# Substitutions in a nanobody against a bacterial four-helix bundle

A tyrosine at the end of a helix, just ahead of an arginine-bearing loop, marked one side of the site on this bacterial four-helix bundle protein. The binder was a nanobody (VHH), numbered sequentially along its chain. All structures and binding outcomes here were computed, and none was tested experimentally.

Target sequence: MLKNYRELKVWQKSYKLCLDIYHATEGFPKEERYGLSQQIRRAAVSVPSNIAEGYGRRTTQQYIHALYLAYGSLCELETQLMLCHDLKYLESIKHKNLHMSLKETERMLKAPIKSLEALEKSRSS

Starting nanobody: QVQLQESGGGLVQAGGSLRLSCAASGSISSFDVMGWYRQAPGKLRELVAAILDDRILEYADSVKGRFTISRDNAKNTVYLQMNSLKAEDTAVYYCNAKVYVDDEVYSYWGQGTQVTVSS

In silico complex, binder last:
């Protein structure tokens, strides 16, 4: 029953992370409006977007592919979050909370990816 | 300790229906991919159907349109509704459940339940 990606816990978590990134970047320097602020928000949006798109795909391989795109965006987001911290755009406590949310999202994203890959391997046996 | 217990197998006439259930118990409270496999005498074990969350991943070509996989996540239980059964569906049916823990995928199997379809 492929009806509602919004019921996926990984989607919900990544959507919340995306909202948190938007809020956290509201106070960034105006010079970053079309720089780091734009880039980090784009990466954050891409995570739940790719999860939702993959949920709607017909094949398991297409689903895995979309989930890997989400994972890549999450890695990009992590890099950009480290930059925001090192450039002093984020307070340490805000950075820590966003990092924890990101790592939980990563774990929740790896679970379907790895279990689907294990299923695909077992088909040949 | 993880245990998968299949039930609902038995003897049925061709054209009939059976509903298999597989309940998971033990230390793991939720699984990722769950599915049904079957093995007929002298044949290799084959995937019949698989599900992740509420997404049906696959049916074997030989059972499409006749079998339906479903899952109750609250009960940690997966089902296989088998309709329009044929003699070729005769096999031992096994439940499989996979879980991702500590960067590894673990796979658990039930003991199997016999399904026999008489002509």
């Amino acid at each position: 029953m492929l009806k509602n990606y919004r019921e996926l816990k990984v989607w919900q978590k990544s959507y919340k992370l995306c909202l948190d990134i938007y809020h956290a970047t509201e106070g960034f320097p105006k010079e970053e409006r079309y720089g780091l602020s734009q880039q980090i928000r784009r990466a954050a949006v891409s995570v739940p977007s790719n999860i939702a798109e993959g949920y709607g795909r017909r094949t398991t391989q297409q689903y895995i592919h979309a989930l890997y795109l989400a994972y890549g965006s999450l890695c990009e987001l992590e890099t950009q979050l480290m930059l925001c911290h090192d450039l002093k755009y984020l307070e340490s406590i805000k950075h820590k909370n966003l990092h924890m949310s990101l790592k939980e999202t990563e774990r929740m994203l790896k679970a379907p990816i790895k279990s689907l890959e294990a299923l695909e391997k077992s088909r040949s046996s | 300790q993880v245990q998968l217990q299949e039930s609902g197998g038995g003897l049925v006439q061709a054209g009939g229906s059976l509903r298999l259930s597989c309940a998971a118990s033990g230390s793991i409270s939720s699984f990722d991919v769950m599915g049904w496999y079957r093995q007929a005498p002298g044949k290799l074990r084959e995937l019949v159907a698989a599900i992740l969350d509420d997404r049906i991943l696959e049916y074997a070509d030989s059972v499409k349109g006749r079998f339906t996989i479903s899952r109750d996540n609250a009960k940690n239980t997966v089902y296989l509704q088998m309709n329009s059964l044929k003699a070729e569906d005769t096999a031992v049916y096994y439940c499989n459940a996979k879980v991702y823990v500590d960067d590894e995928v673990y796979s658990y199997w039930g003991q199997g339940t016999q399904v026999t379809v008489s002509s």

At the start, the binder's CDR2 reached that tyrosine, target Y55, while all three CDRs met the target's C-terminal helix. Each round was compared with the parent sequence, the best design up to that point.

## Round 1: R55E

R55E in CDR2 was predicted to diminish binding sharply. The binder's arginine had hydrogen-bonded to the backbone of target Y55, R57 and T59 and rested against Y63. Glutamate left no reliable pose, probably because a carboxylate cannot donate hydrogen bonds to backbone carbonyls.

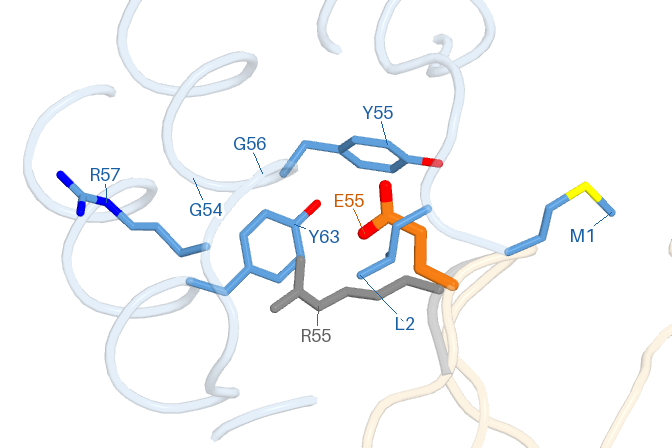
R55E laid onto the parent's pose near target Y55, R57 and Y63, with the old side chain gray, the new one orange and target residues blue. Throughout, dashed lines are the polar contacts of just the one model drawn; the text counts only contacts that most of the models share.

## Round 2: L52N

L52N in CDR2 was expected to reduce affinity. Leucine had packed against target P112 and L116, whereas asparagine only grazed L116, and binder V33 lost its contact with L116 too. A polar amide seemed a poor match for this hydrophobic patch.

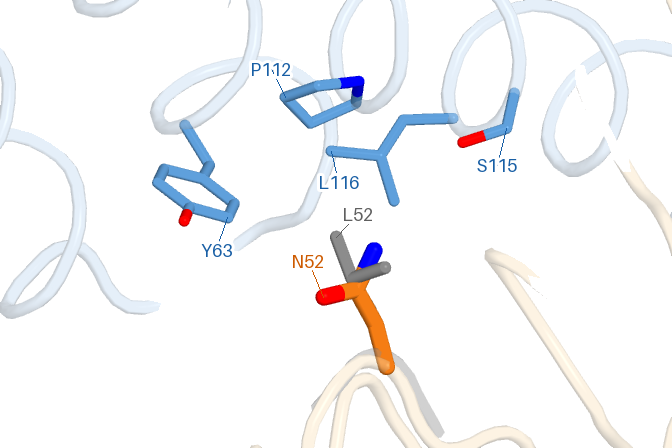
L52N beside target P112, S115 and L116.

## Round 3: R55K

R55K was predicted to stabilize the complex and became the parent sequence. Lysine kept the hydrogen bonds to the backbone of target Y55 and R57, gave up the one to T59, and packed against Y55 as well as Y63. Its slimmer, flexible chain may have fitted the tyrosines better while still supplying a charged donor.

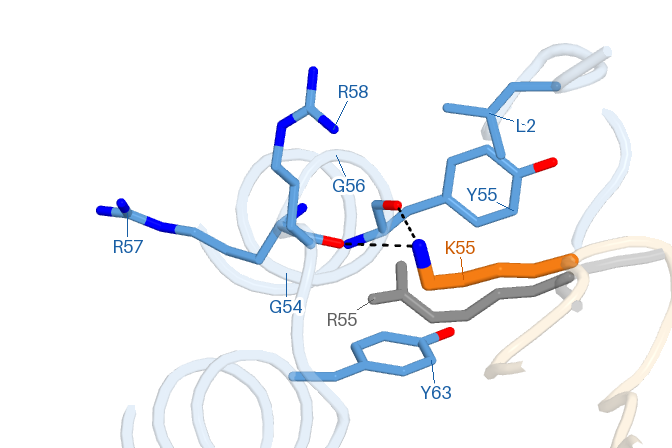
R55K among target Y55, R57 and Y63.

## Round 4: K98R

With K98R in CDR3, the nanobody was predicted to bind more weakly. Arginine retained lysine's packing on target A118 and L119 and added a hydrogen bond to S122, while the backbones of binder residues 33 and 98 gained bonds to target S115. These added contacts did not explain the decline.

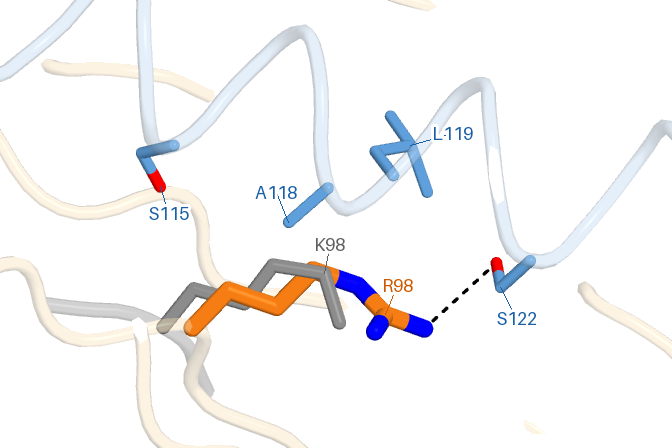
K98R near target S115, A118, L119 and S122.

## Round 5: V33S

V33S in CDR1 was predicted to destabilize the complex severely. Valine had sat against target S115, L116 and L119, and with serine no dependable pose emerged. The two leucines probably needed a nonpolar partner that a small hydroxyl side chain could not provide.

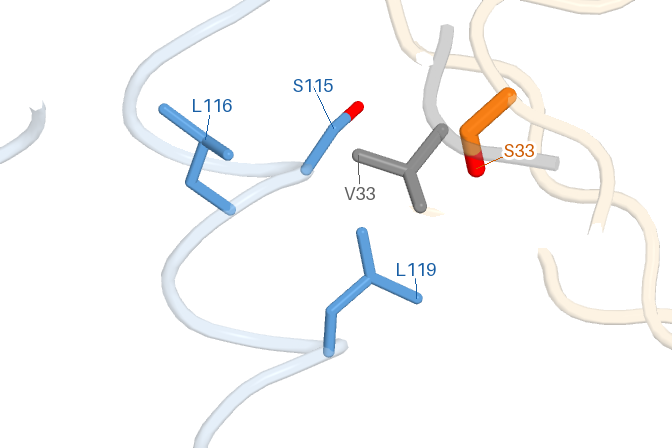
V33S facing target S115, L116 and L119.

## Round 6: D32G

D32G in CDR1 was expected to enhance affinity and was carried forward. Aspartate had packed on target S115, which glycine hardly reached, but the backbones of binder V33 and K98 now hydrogen-bonded to that serine. Binder Y37 and L47 lost contact with target S122 and L119, respectively. Removing the side chain may have let the loop settle closer to the helix.

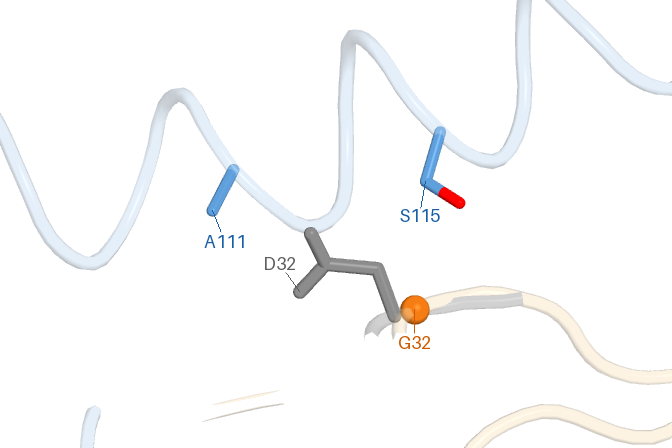
D32G next to target A111 and S115.

## Round 7: K98R

Repeated on the new parent sequence, K98R was again predicted to diminish binding. Arginine reached target S122 and stayed on A118, but lost lysine's packing on L119 and the backbone bond to S115. Since it trailed lysine in both backgrounds, its bulkier tip may simply have fitted less well.

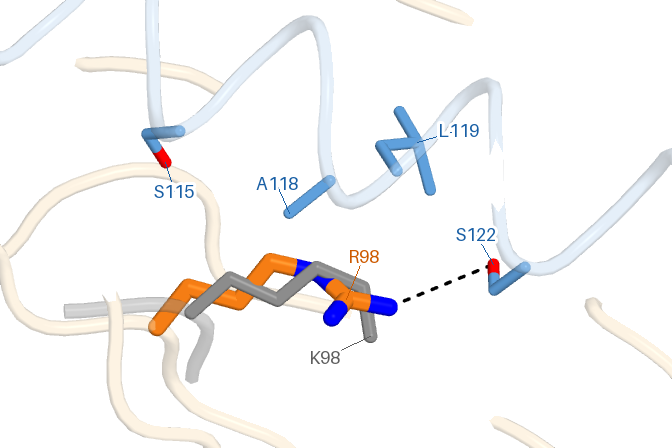
K98R alongside target S115, A118, L119 and S122.

## Round 8: K55R

The reversion K55R was expected to reduce affinity. Arginine recovered the hydrogen bond to the backbone of target T59 and lost the packing on Y55. This mirrored round 3 and suggested that lying against the tyrosine was worth more than the extra bond.

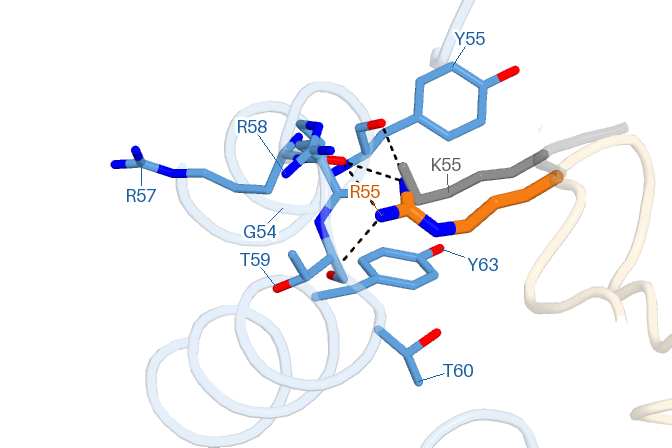
K55R near target Y55, R57, T59 and Y63.

## Round 9: L57A

L57A in CDR2 was predicted to diminish binding greatly. Leucine had covered target L116 and L119, while alanine offered only a backbone hydrogen bond to T60. Binder Y37 and L47 regained their contacts, but K98 lost its bond to target S115. A methyl group was probably too small to bury the hydrophobic surface.

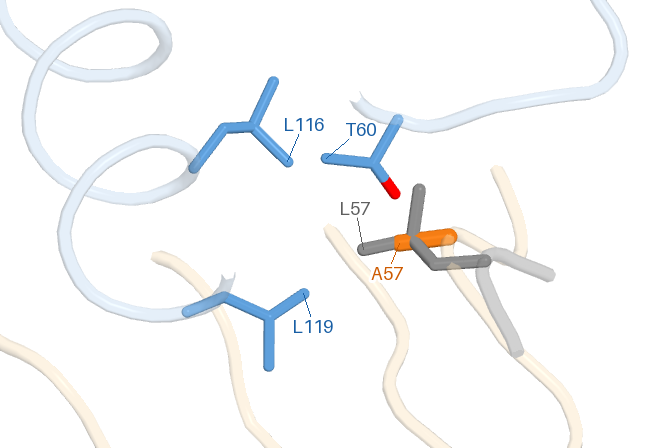
L57A with target T60, L116 and L119.

## Round 10: L52P

The L52P variant was predicted to bind far more weakly. Leucine's packing on target P112 and L116 gave way to a model with no trustworthy pose. Proline has less reach and restricts the backbone, so it may have both uncovered the patch and distorted CDR2.

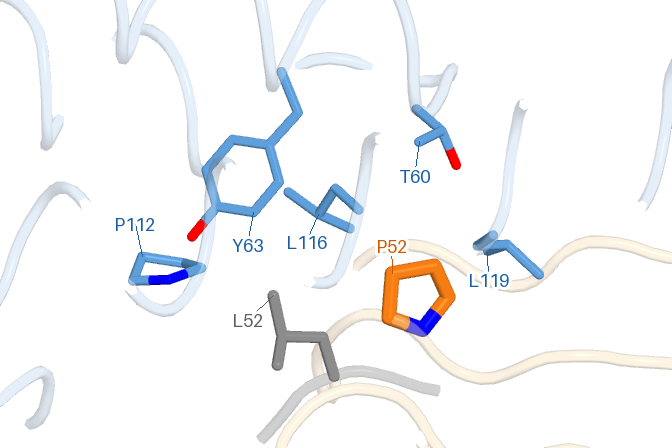
L52P near target Y63, P112 and L116.

## Round 11: K55Y

K55Y was predicted to destabilize the complex markedly. The new ring packed on target K3, Y55 and Y63 and kept a hydrogen bond to the R57 backbone, but the bond to the Y55 backbone disappeared, as did binder K98's bond to target S115. Aromatic packing apparently could not replace a flexible, positively charged donor.

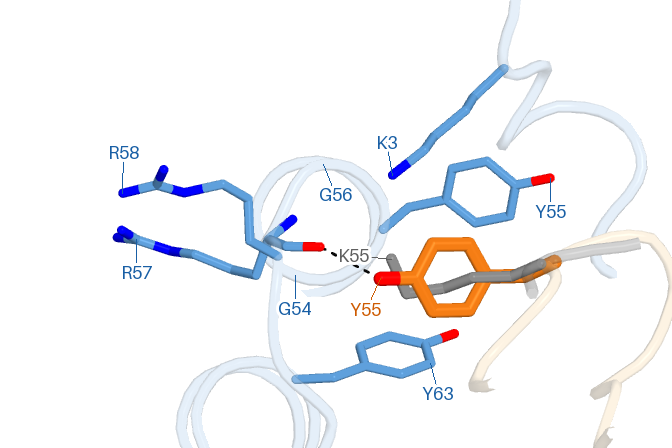
K55Y among target K3, Y55, R57 and Y63.

## Round 12: D54N + Y106H

Together, D54N in CDR2 and Y106H in CDR3 were predicted to boost binding, and both entered the parent sequence. Aspartate had hydrogen-bonded to target Y55 and touched K3, but lay close to the like-charged E7. Asparagine bonded to E7, Y55 and the N4 backbone, and packed on Y55. Neither residue at binder position 106 made lasting target contact. Trading repulsion for a hydrogen bond was a plausible explanation, although neither substitution was tried alone.

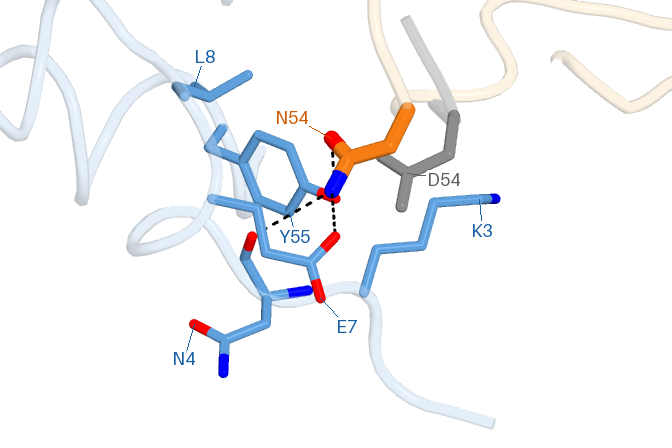
D54N beside target N4, E7 and Y55.

## Round 13: D103S

D103S in CDR3 was predicted to leave binding essentially unchanged and was not kept. Aspartate's salt bridge with target K110 vanished, and serine found no stable partner. The ion pair seemed to contribute little, as is common where water competes for the charges.

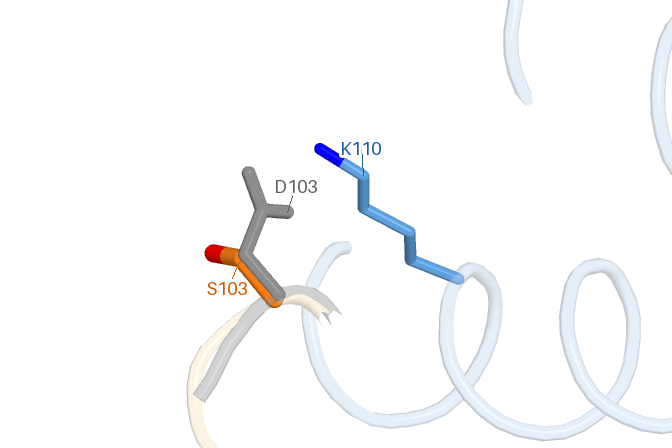
D103S opposite target K110.

## Round 14: G32S + Y100F

G32S in CDR1 with Y100F in CDR3 was expected to reduce affinity. Serine, like glycine, only brushed target S115, and phenylalanine kept tyrosine's packing on K110, A111 and K114. Binder F31 gained contact with target M108 and P112. The contacts gave no clear reason for the loss, which could not be assigned to either substitution.

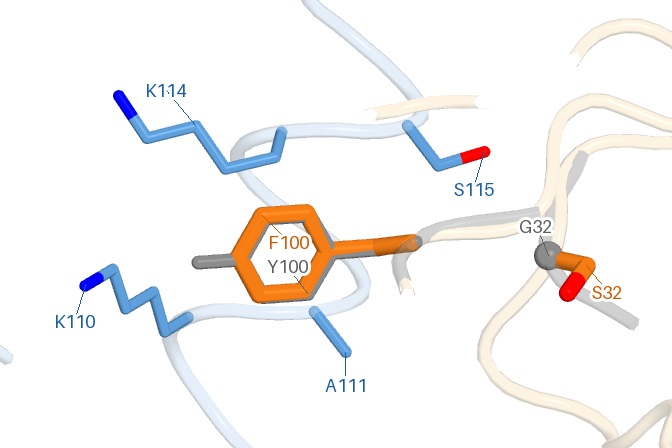
G32S + Y100F along target K110, A111, K114 and S115.

## Round 15: D53M

D53M in CDR2 was predicted to diminish binding substantially. Methionine touched target L8 just as aspartate had, yet binder E58 lost its packing on target R123 and K98 lost its bond to S115. These distant changes hinted at a shifted pose, but the local contact did not account for it.

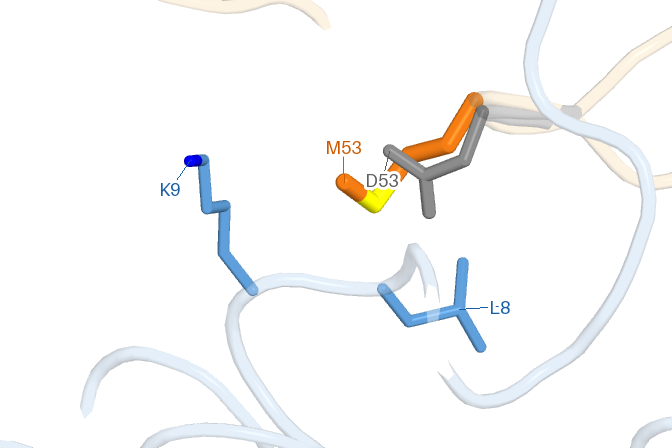
D53M near target L8 and K9.

## Round 16: G32E

With G32E, the nanobody was predicted to bind more weakly. Glutamate packed on target A111 and S115, where glycine had made little contact, but binder V33 came off target L119 and K98 lost its bond to S115. Like the original aspartate, it may have held the loop away from the helix.

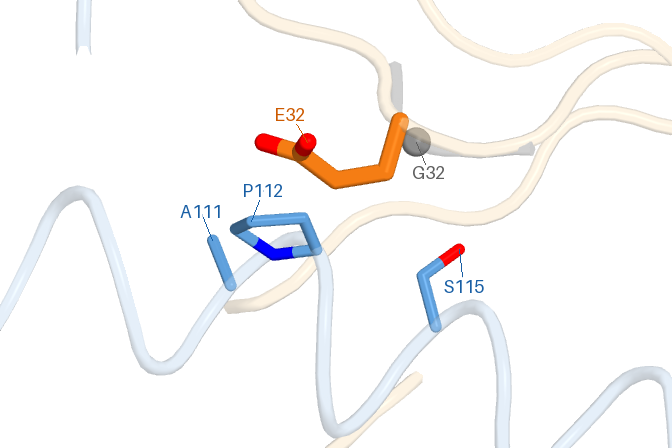
G32E against target A111, P112 and S115.

## Round 17: L52I

L52I was expected to leave affinity about the same, so leucine stayed. Isoleucine made the same contacts with target P112 and L116. Set beside asparagine and proline, this suggested that a sizeable aliphatic side chain mattered more than its exact branching.

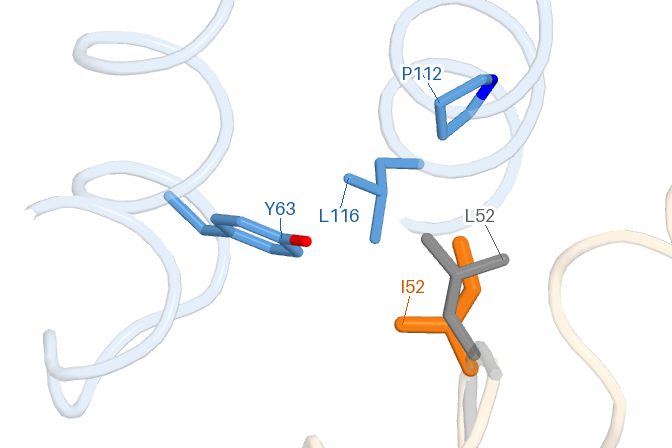
L52I beside target Y63, P112 and L116.

## Round 18: D53I

D53I was predicted to destabilize the complex strongly. Isoleucine preserved the contact with target L8, but binder K98 again lost its bond to S115. Both hydrophobic replacements had fared poorly despite facing a leucine. Aspartate may have supported the CDR2 turn, though the contacts could not establish this.

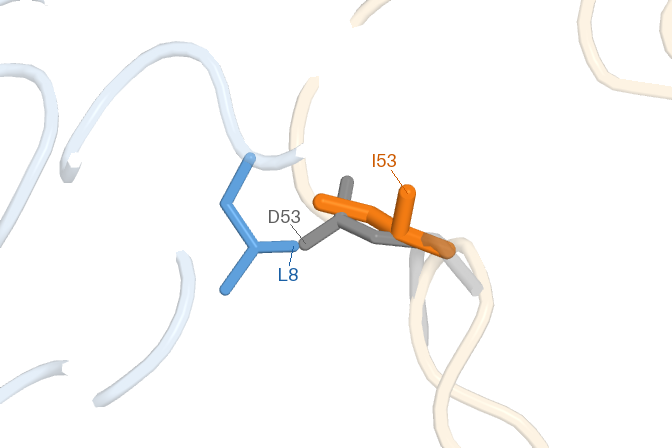
D53I next to target L8.

## The resulting design

The best design came from round 12 and carried D32G + D54N + R55K + Y106H. It was predicted to bind far more tightly than the starting nanobody, with a confidently modelled interface.

Final nanobody: QVQLQESGGGLVQAGGSLRLSCAASGSISSFGVMGWYRQAPGKLRELVAAILDNKILEYADSVKGRFTISRDNAKNTVYLQMNSLKAEDTAVYYCNAKVYVDDEVHSYWGQGTQVTVSS

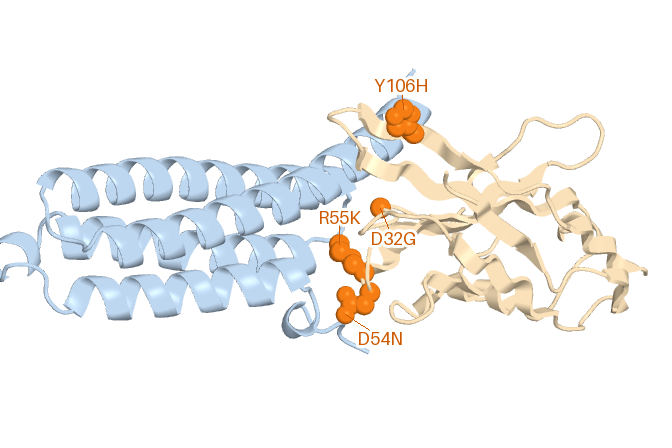
The whole final complex, with the target pale blue, the binder pale orange and side chains that differ from the start as orange spheres.

## What this target wants from a binder

The predictions favored hydrophobic cover for target P112, L116 and L119: valine at binder position 33, leucine or isoleucine at 52, and leucine at 57. Serine at 33, asparagine or proline at 52, and alanine at 57 were all disfavored.

Along the same helix, the models preferred glycine to an acidic residue at binder position 32, and lysine to arginine at 98. The backbones of binder V33 and K98 bonded to target S115 in the best design, though such bonds alone did not ensure a predicted gain. Binder Y100 and V105 packed around target K114, and E58 paired with R123, but their individual value was not isolated. Binder D103's salt bridge appeared dispensable.

Around target Y55, the predictions favored a flexible, positive donor at binder position 55, with lysine ahead of arginine and both glutamate and tyrosine to be avoided. A neutral amide at binder position 54 appeared to suit target E7, with the caveat that it arrived alongside Y106H. At binder position 53, they favored keeping aspartate over methionine or isoleucine, even with a target leucine next door.